Designing a minibinder against a bacterial toxin

A tyrosine, one residue from the end of the chain, stands at one edge of the binding site on this bacterial toxin. The rest of the site is mostly helical, with a few strand and loop residues.

The target sequence, which may be one domain of the toxin, is: MKSKIIYRFDPEKNTLLINKRGISFEEIISILEATGPIDVISHPNIKKYPKQEMYVIEIDSYIYLVPFVREKNSIFLKTVFPSRKATKKYLSEVIKYV

The 80-residue starting binder is: MSSRRLSPRRIRRWLAYRAVKREAAREFRRLWPGRYREWAARARALGLSEEEVEEYGEMLFEALFFPYLGEVWRAYEARQ

This is the structural model for those sequences.
């Protein structure tokens, strides 16, 4: 009886994200395993990104979107990018409790 | 409407995680400069350039801290 989710990612992409944004997939995984995502959303441009799902997560009072692909026994994390619109949408609730 | 995603329980869990992460980072960073210097000295002795030492050191921090944080978090949760 297993319920643990296995996360995978490209190590070269991880290096780029650390260098570019100071964010690693290790950090993202720690959040997903500890608290789960705030939300799971689809890419609004379904013509260009059909069926692309993204985790909504918070890091240092900002919202990041994490596109992922479901595999048989794992979830592959593709990249991470910040979203000003999602920050406005999701963080008003969290800020009330700080 | 979408209040289920941001329930009070989930918000409290988030705040707990942020607090645990902050404390874990403080502890890890206290010890990290010494650990980094020891690692960097070995890396230089093996022939890595200063640029490689800096780049790999940043990767090493991320790769070690977040698994450590996971252990700290699981211990925190077990006490709840």
């Amino acid at each position: 009886m297993k319920s643990k989710i296995i996360y995978r990612f490209d190590p070269e992409k991880n290096t780029l994200l650390i260098n570019k944004r100071g964010i690693s997939f290790e950090e993202i995984i720690s959040i997903l395993e500890a608290t789960g995502p705030i939300d799971v959303i689809s890419h609004p441009n379904i013509k260009k990104y059909p069926k692309q799902e993204m985790y909504v997560i918070e890091i240092d009072s900002y919202i990041y979107l994490v596109p992922f692909v479901r595999e048989k026994n794992s979830i592959f994390l593709k990249t991470v990018f910040p979203s000003r619109k999602a920050t406005k949408k999701y963080l008003s609730e969290v800020i009330k409790y700080v | 409407m979408s209040s289920r995603r941001l329930s009070p329980r989930r918000i409290r869990r988030w705040l707990a995680y942020r607090a645990v992460k902050r404390e874990a980072a403080r502890e890890f960073r206290r010890l990290w400069p010494g650990r980094y210097r020891e690692w960097a000295a070995r890396a230089r002795a093996l022939g890595l350039s200063e640029e490689e030492v800096e780049e790999y050191g940043e990767m090493l921090f991320e790769a070690l801290f977040f698994p450590y944080l996971g252990e700290v978090w699981r211990a925190y949760e077990a006490r709840q």

That tyrosine is the target's Y97, and the binder's first helix lies against it and the target's I31, A34 and T35. The second helix covers the target's T15, I18, S24, E26, E27 and S30. Every structure and outcome here is a model's prediction, with nothing measured by experiment. Each design makes substitutions in the binder and is compared with the parent sequence, the best one so far.

1. What does L to F at position 15, in the first helix, do? It is predicted to be harmless, and the parent sequence stays. The leucine rests against the target's Y97 and V98, and phenylalanine keeps both while also reaching V94. This greasy patch seems to accept either side chain without rewarding the larger one.

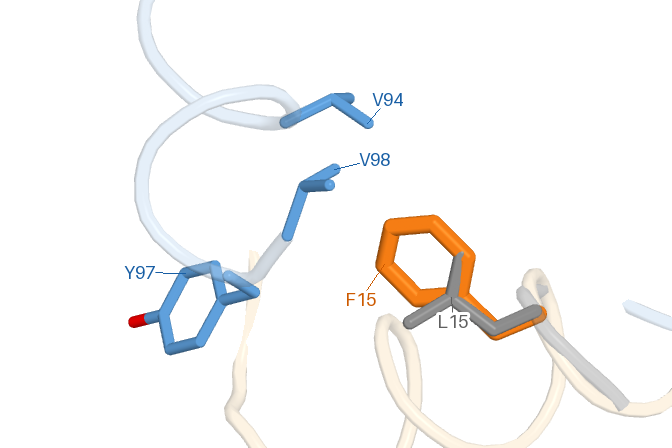
L to F at binder position 15 beside target residues V94, Y97 and V98, with the old side chain gray, the new one orange and the target's residues blue. Here and below, any dashes link polar atoms that lie close in one sampled model; the text counts only contacts that most of the models share.

2. How does the binder fare with E to R at position 58 and A to L at position 63, both in the second helix? It ranks about level, so neither is kept. Arginine only grazes the target's N19, as glutamate did. Alanine brushes the target's E26, and leucine adds faint contact with N14 and I18. A level result for a pair cannot show whether each substitution is neutral or the two cancel.

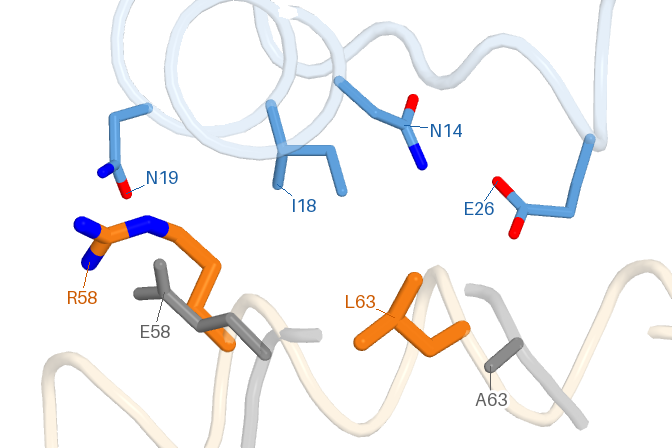
E to R at position 58 and A to L at position 63, with target residues N14, I18, N19 and E26.

3. What follows from L to I at position 6 and E to K at position 62? The design is less likely to bind, by the model, and is dropped. In the parent sequence, L6 in the opening loop touches the target's E93, while E62 lies against the target's I18 and S24 and hydrogen-bonds to S24. Lysine might seem a better neighbor for the target's nearby E27, but the model cannot place this binder reliably, and either substitution could be responsible.

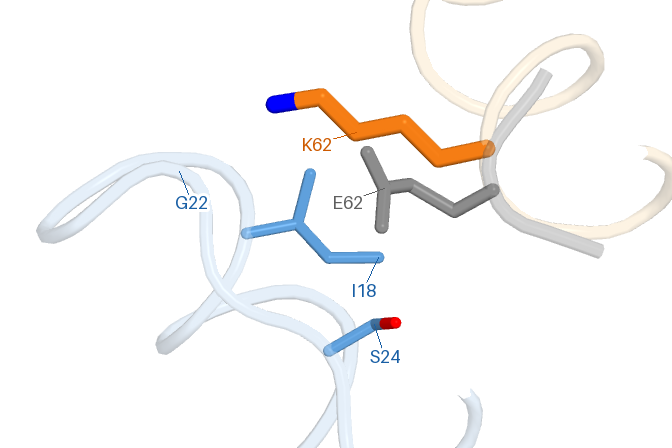
E to K at position 62, with target residues I18, G22 and S24.

4. Does E to F at position 77, late in the second helix, matter? The ranking hardly moves, and the parent sequence stays. Glutamate skims the target's A34, and phenylalanine finds no lasting partner. Elsewhere, the binder's L15 loses the target's Y97, and its R74 approaches the like-charged K4 of the target. Position 77 appears too peripheral to use a hydrophobic ring.

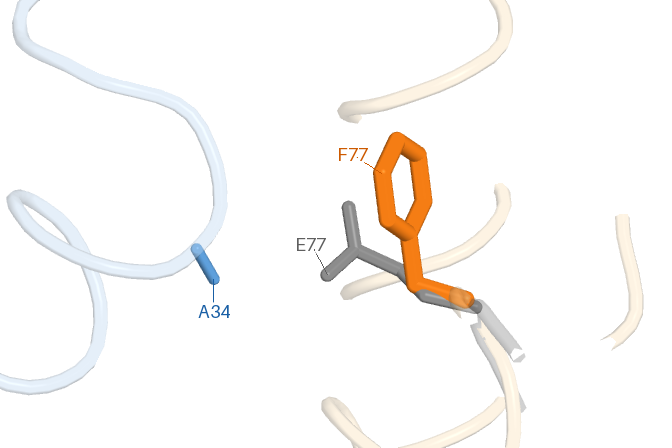
E to F at position 77, with target residue A34.

5. What about F to S at position 66, in the second helix? This is expected to hurt badly and is discarded. The phenylalanine lies across the target's E26, E27 and S30, where a ring can cover the nonpolar stretches of polar side chains. With serine, no dependable binding arrangement emerges, probably because so small a residue leaves that surface uncovered.

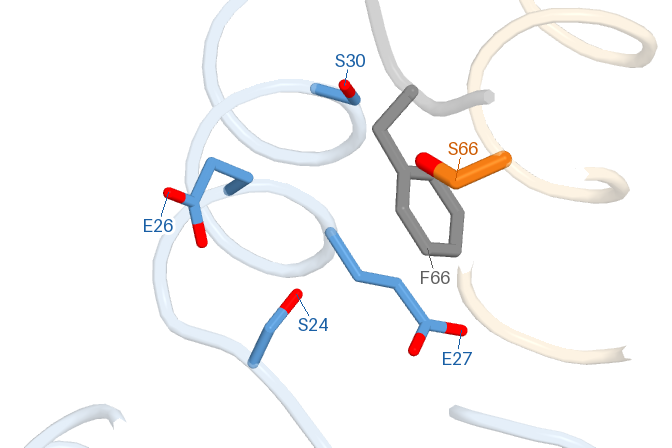
F to S at position 66, with target residues S24, E26, E27 and S30.

6. How do I to L at position 11 and Y to H at position 17 affect the first helix's design? The pair ranks lower and is not kept. The binder's I11 sits against the target's Y97, and its Y17 covers the target's I31, A34 and T35 while hydrogen-bonding to S30. The variant's placement is uncertain. Histidine is shorter and more polar than tyrosine and may fill that spot poorly, though the leucine could also contribute.

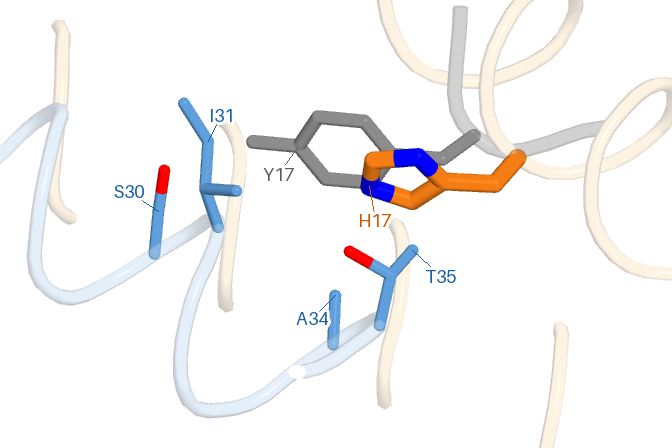
Y to H at position 17, with the variant laid onto the earlier design's pose and target residues S30, I31, A34 and T35 drawn.

7. What happens with G to N at position 70, in the second helix? It is predicted to be harmful, so glycine stays. The glycine has no persistent contact with the target, yet with asparagine the model no longer settles on a binding position. The contacts do not explain this, although a lack of room for a side chain is one possibility.

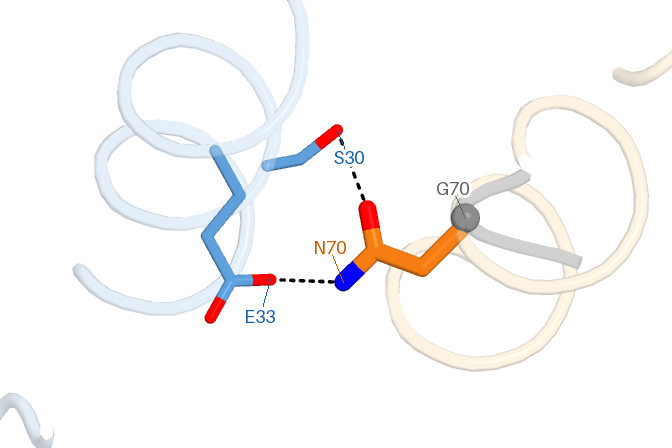
G to N at position 70, with target residues S30 and E33.

8. Where do E to R at position 62 and F to Y at position 66 leave the binder? It ranks lower, and both are dropped. The parent sequence uses these residues to hold the target's I18, S24, E26, E27 and S30, and the variant cannot be positioned with confidence. A long positive side chain at 62 has again accompanied a decline, but the added hydroxyl at 66 may be to blame instead.

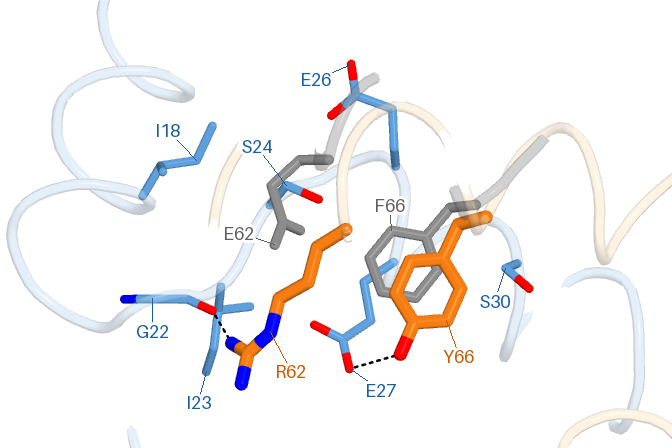
E to R at position 62 and F to Y at position 66, with target residues I18, G22, I23, S24, E26, E27 and S30.

9. What is the effect of W to M at position 14, in the first helix? It is expected to help, and this design becomes the parent sequence. Tryptophan touches the target's T35, I38 and V94, while methionine keeps T35 and I38. The binder's R18 gains a salt bridge to the target's E58, and its L15 loses the target's Y97. A slimmer, flexible side chain may let the helix settle where that charge pair can form.

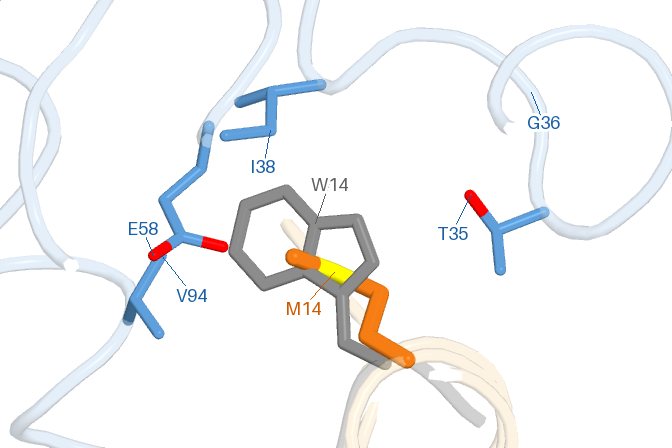
W to M at position 14, with target residues T35, G36, I38, E58 and V94.

10. What comes of S to F at position 2 with A to L at position 63? The combination is predicted to be harmful and is set aside. Neither residue at position 2, in the opening loop, engages the target consistently. Leucine at 63 presses against the target's I18, as the binder's M59 now does, but the binder's F66 loses the target's S30. The binder's R74 also nears the target's positive K4. This design alone cannot divide the blame.

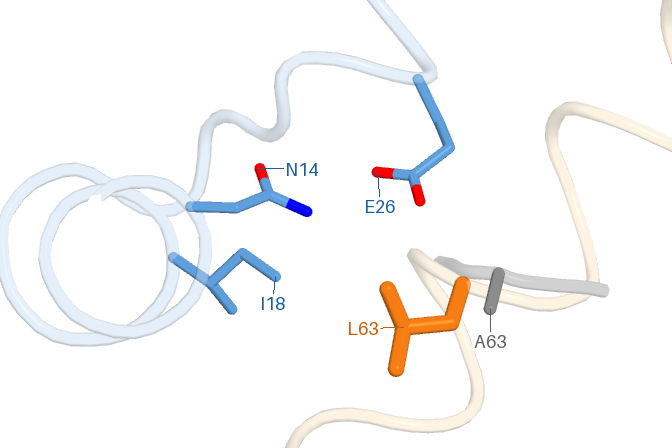
A to L at position 63, with target residues N14, I18 and E26.

11. How about L to Y at position 6 and R to Q at position 10? By the model, binding becomes less likely, so the parent sequence stands. L6 now rests on the target's I38, and tyrosine extends that contact to E93 and V94. In the first helix, R10 hydrogen-bonds to the backbone of the target's P37, whereas glutamine bonds to that of T35. The lost positive charge or the bulkier loop residue could account for the decline.

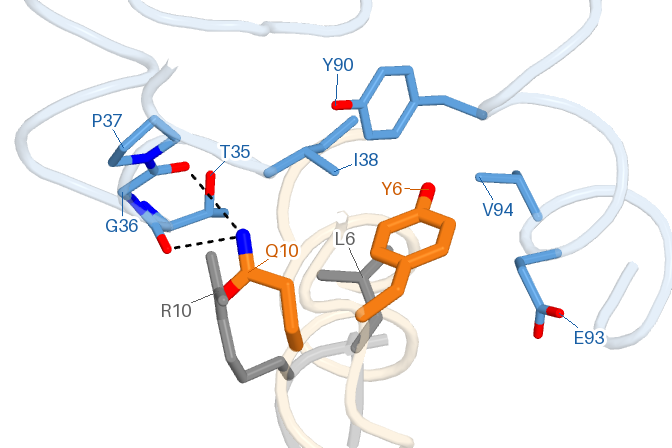
L to Y at position 6 and R to Q at position 10, with target residues T35, G36, P37, I38, Y90, E93 and V94.

12. What does A to L at position 63 do alone? It ranks lower, and alanine stays. Leucine makes only glancing contact with the target's N14, I18 and E26. As in design 10, the binder's M59 gains the target's I18 while its F66 loses the target's S30. The extra bulk seems to shift the second helix unfavorably in this parent sequence, although design 2 absorbed it in a different background.

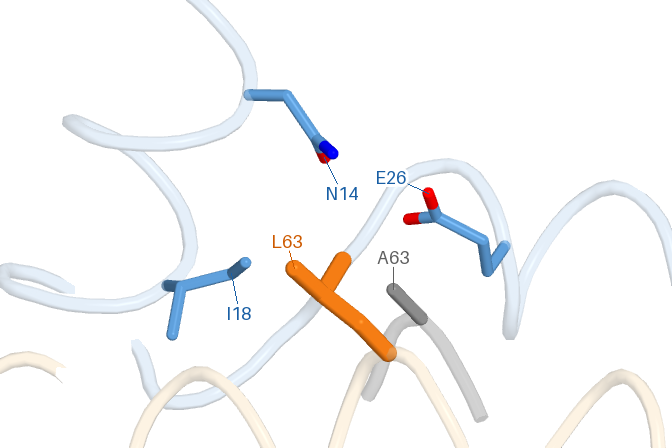
A to L at position 63, with target residues N14, I18 and E26.

13. What results from S to K at position 2 and Y to V at position 17? The pair is expected to hurt and is not carried forward. The binder adopts a different pose, with the lysine brushing the target's R8 and F9. Valine keeps none of the tyrosine's contacts with the target's S30, I31, A34 and T35, including the hydrogen bond to S30. Together with design 6, this suggests that Y17 anchors the helix, though neither design changes it alone.

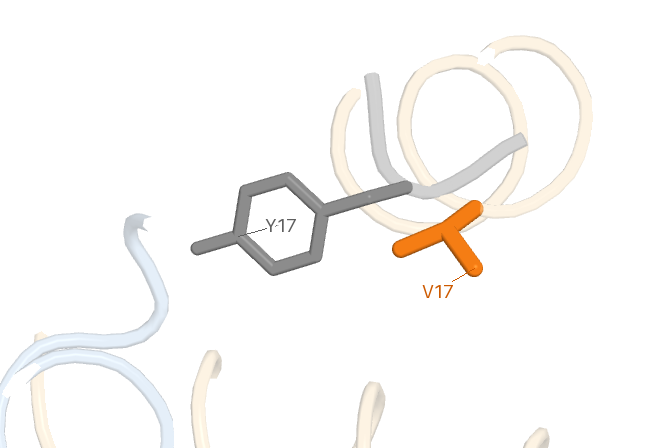
Y to V at position 17, with the old binder laid onto the new pose and no target residue close enough to be drawn.

14. Does R to E at position 5, in the opening loop, make a difference? The reversal is predicted to be harmless, and arginine stays. R5 forms a salt bridge with the target's D39 in the starting binder, but in the current parent sequence it only skims the target's E93. Glutamate has no regular partner, so there appears to be little to lose here.

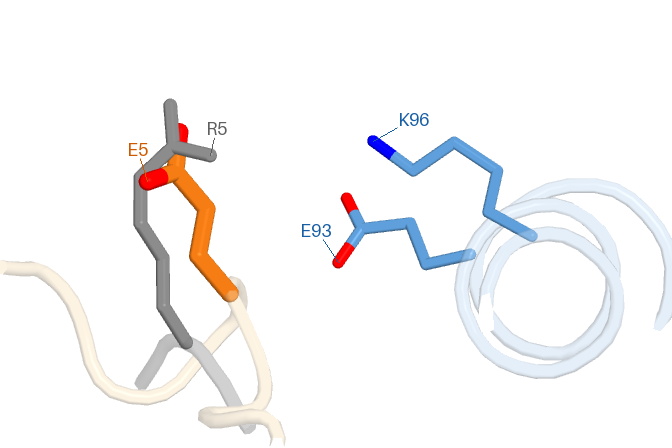
R to E at position 5, with target residues E93 and K96.

15. How do R to K at position 10 and Y to Q at position 56 fare? The design ranks higher and becomes the parent sequence, with both substitutions. Lysine keeps the hydrogen bond to the backbone of the target's P37 and adds one to that of T35, a natural role for an ammonium group among carbonyl oxygens. Position 56, in the second helix, stays clear of the target before and after. Lysine offers the more visible explanation, but its share is not isolated.

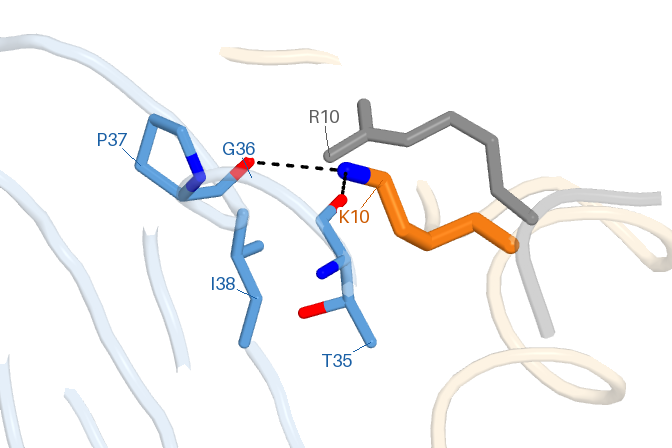
R to K at position 10, with target residues T35, G36, P37 and I38.

16. What does M to I at position 14 bring? The ranking is essentially unchanged, so methionine stays. In this parent sequence it touches the target's I38 and E58, whereas isoleucine touches T35. In the loop, the binder's L6 gains the target's E93, and its R5 meets the target's D39 but nears the like-charged K89. Either medium-sized hydrophobic residue seems to suit position 14.

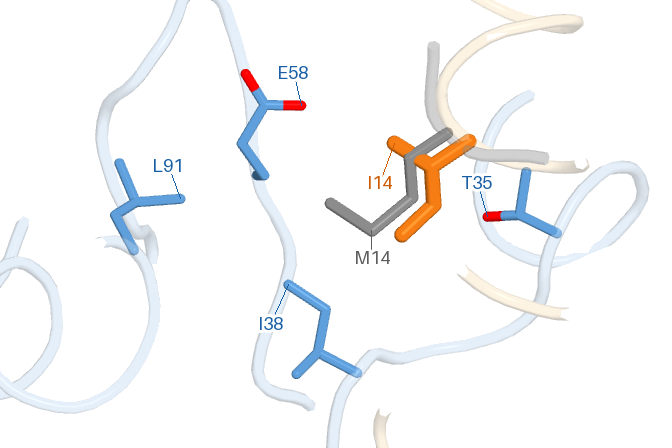
M to I at position 14, with target residues T35, I38, E58 and L91.

17. What does E to R at position 58 do alone? It makes the binder more likely to bind, by the model, and is adopted into the parent sequence. Glutamate only grazes the target's N19, while arginine hydrogen-bonds to it, plausibly helped by its long reach and its donor groups. That bond is absent in design 2, which has leucine at 63 and a different background, so the benefit seems to depend on context.

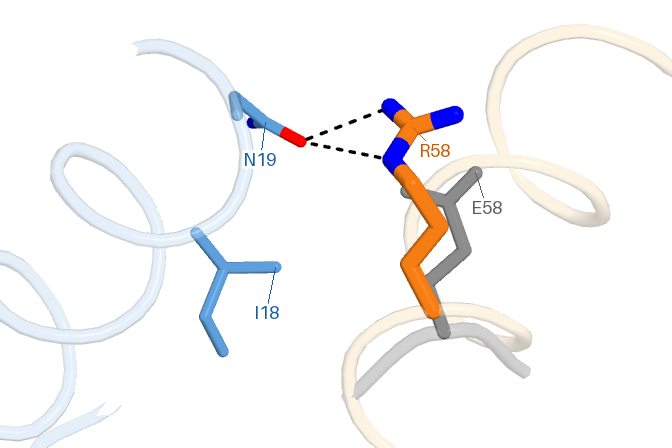
E to R at position 58, with target residues I18 and N19.

18. What is the effect of E to H at position 62? It is predicted to be harmless, and glutamate is retained. Histidine preserves the contacts with the target's I18 and S24 and the hydrogen bond to S24. It also removes the like-charge pairing with the target's E27, without any evident gain. Holding S24 may therefore matter more than relieving that repulsion.

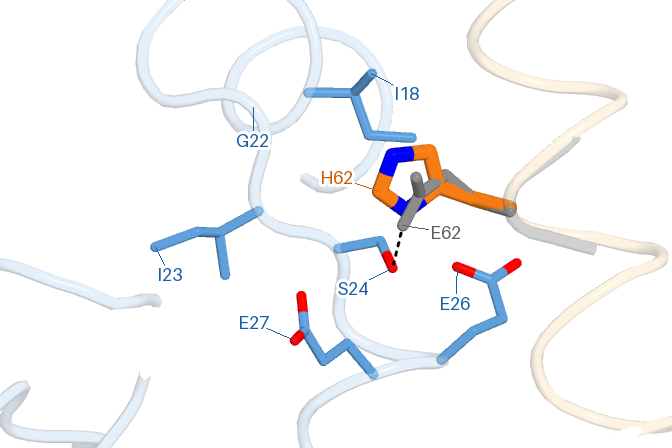
E to H at position 62, with target residues I18, G22, I23, S24, E26 and E27.

Design 17 is the best overall. It ranks far higher than the starting binder and has a confidently predicted interface. It carries R to K at position 10, W to M at position 14, Y to Q at position 56 and E to R at position 58.

Its sequence is: MSSRRLSPRKIRRMLAYRAVKREAAREFRRLWPGRYREWAARARALGLSEEEVEEQGRMLFEALFFPYLGEVWRAYEARQ

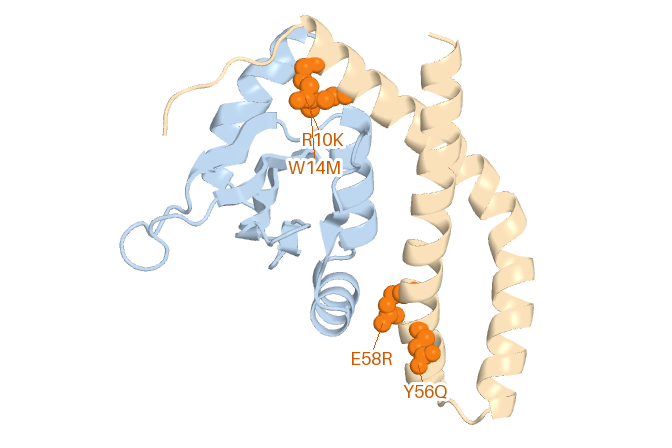
The whole final complex, with the target pale blue, the binder pale orange and the side chains that differ from the start as orange spheres.

The predictions favor a binder that holds this target with both helices. On the first, they favor a medium-sized hydrophobic residue at 14 by the target's T35 and I38, and appear to favor tyrosine at 17 over I31, A34 and T35, bonded to S30. The best design also places K10 and R13 against the target's backbone at A34, T35 and P37, and uses R18 and K21 to pair with the target's E58 and E27. Its P8 and I11 cover the target's Y97.

On the second helix, the predictions favor phenylalanine at 66 across the target's E26, E27 and S30, and arginine at 58 for the target's N19. Position 62 can be glutamate or histidine, either of which bonds to the target's S24. Alanine at 63 and glycine at 70 are best left small.

The model argues most strongly against serine at 66, and also against leucine at 63 and asparagine at 70. Lysine or arginine at 62 and smaller residues at 17 are suspect, though they appear only alongside other substitutions. The changes tried at positions 5, 15 and 77 offer no predicted gain.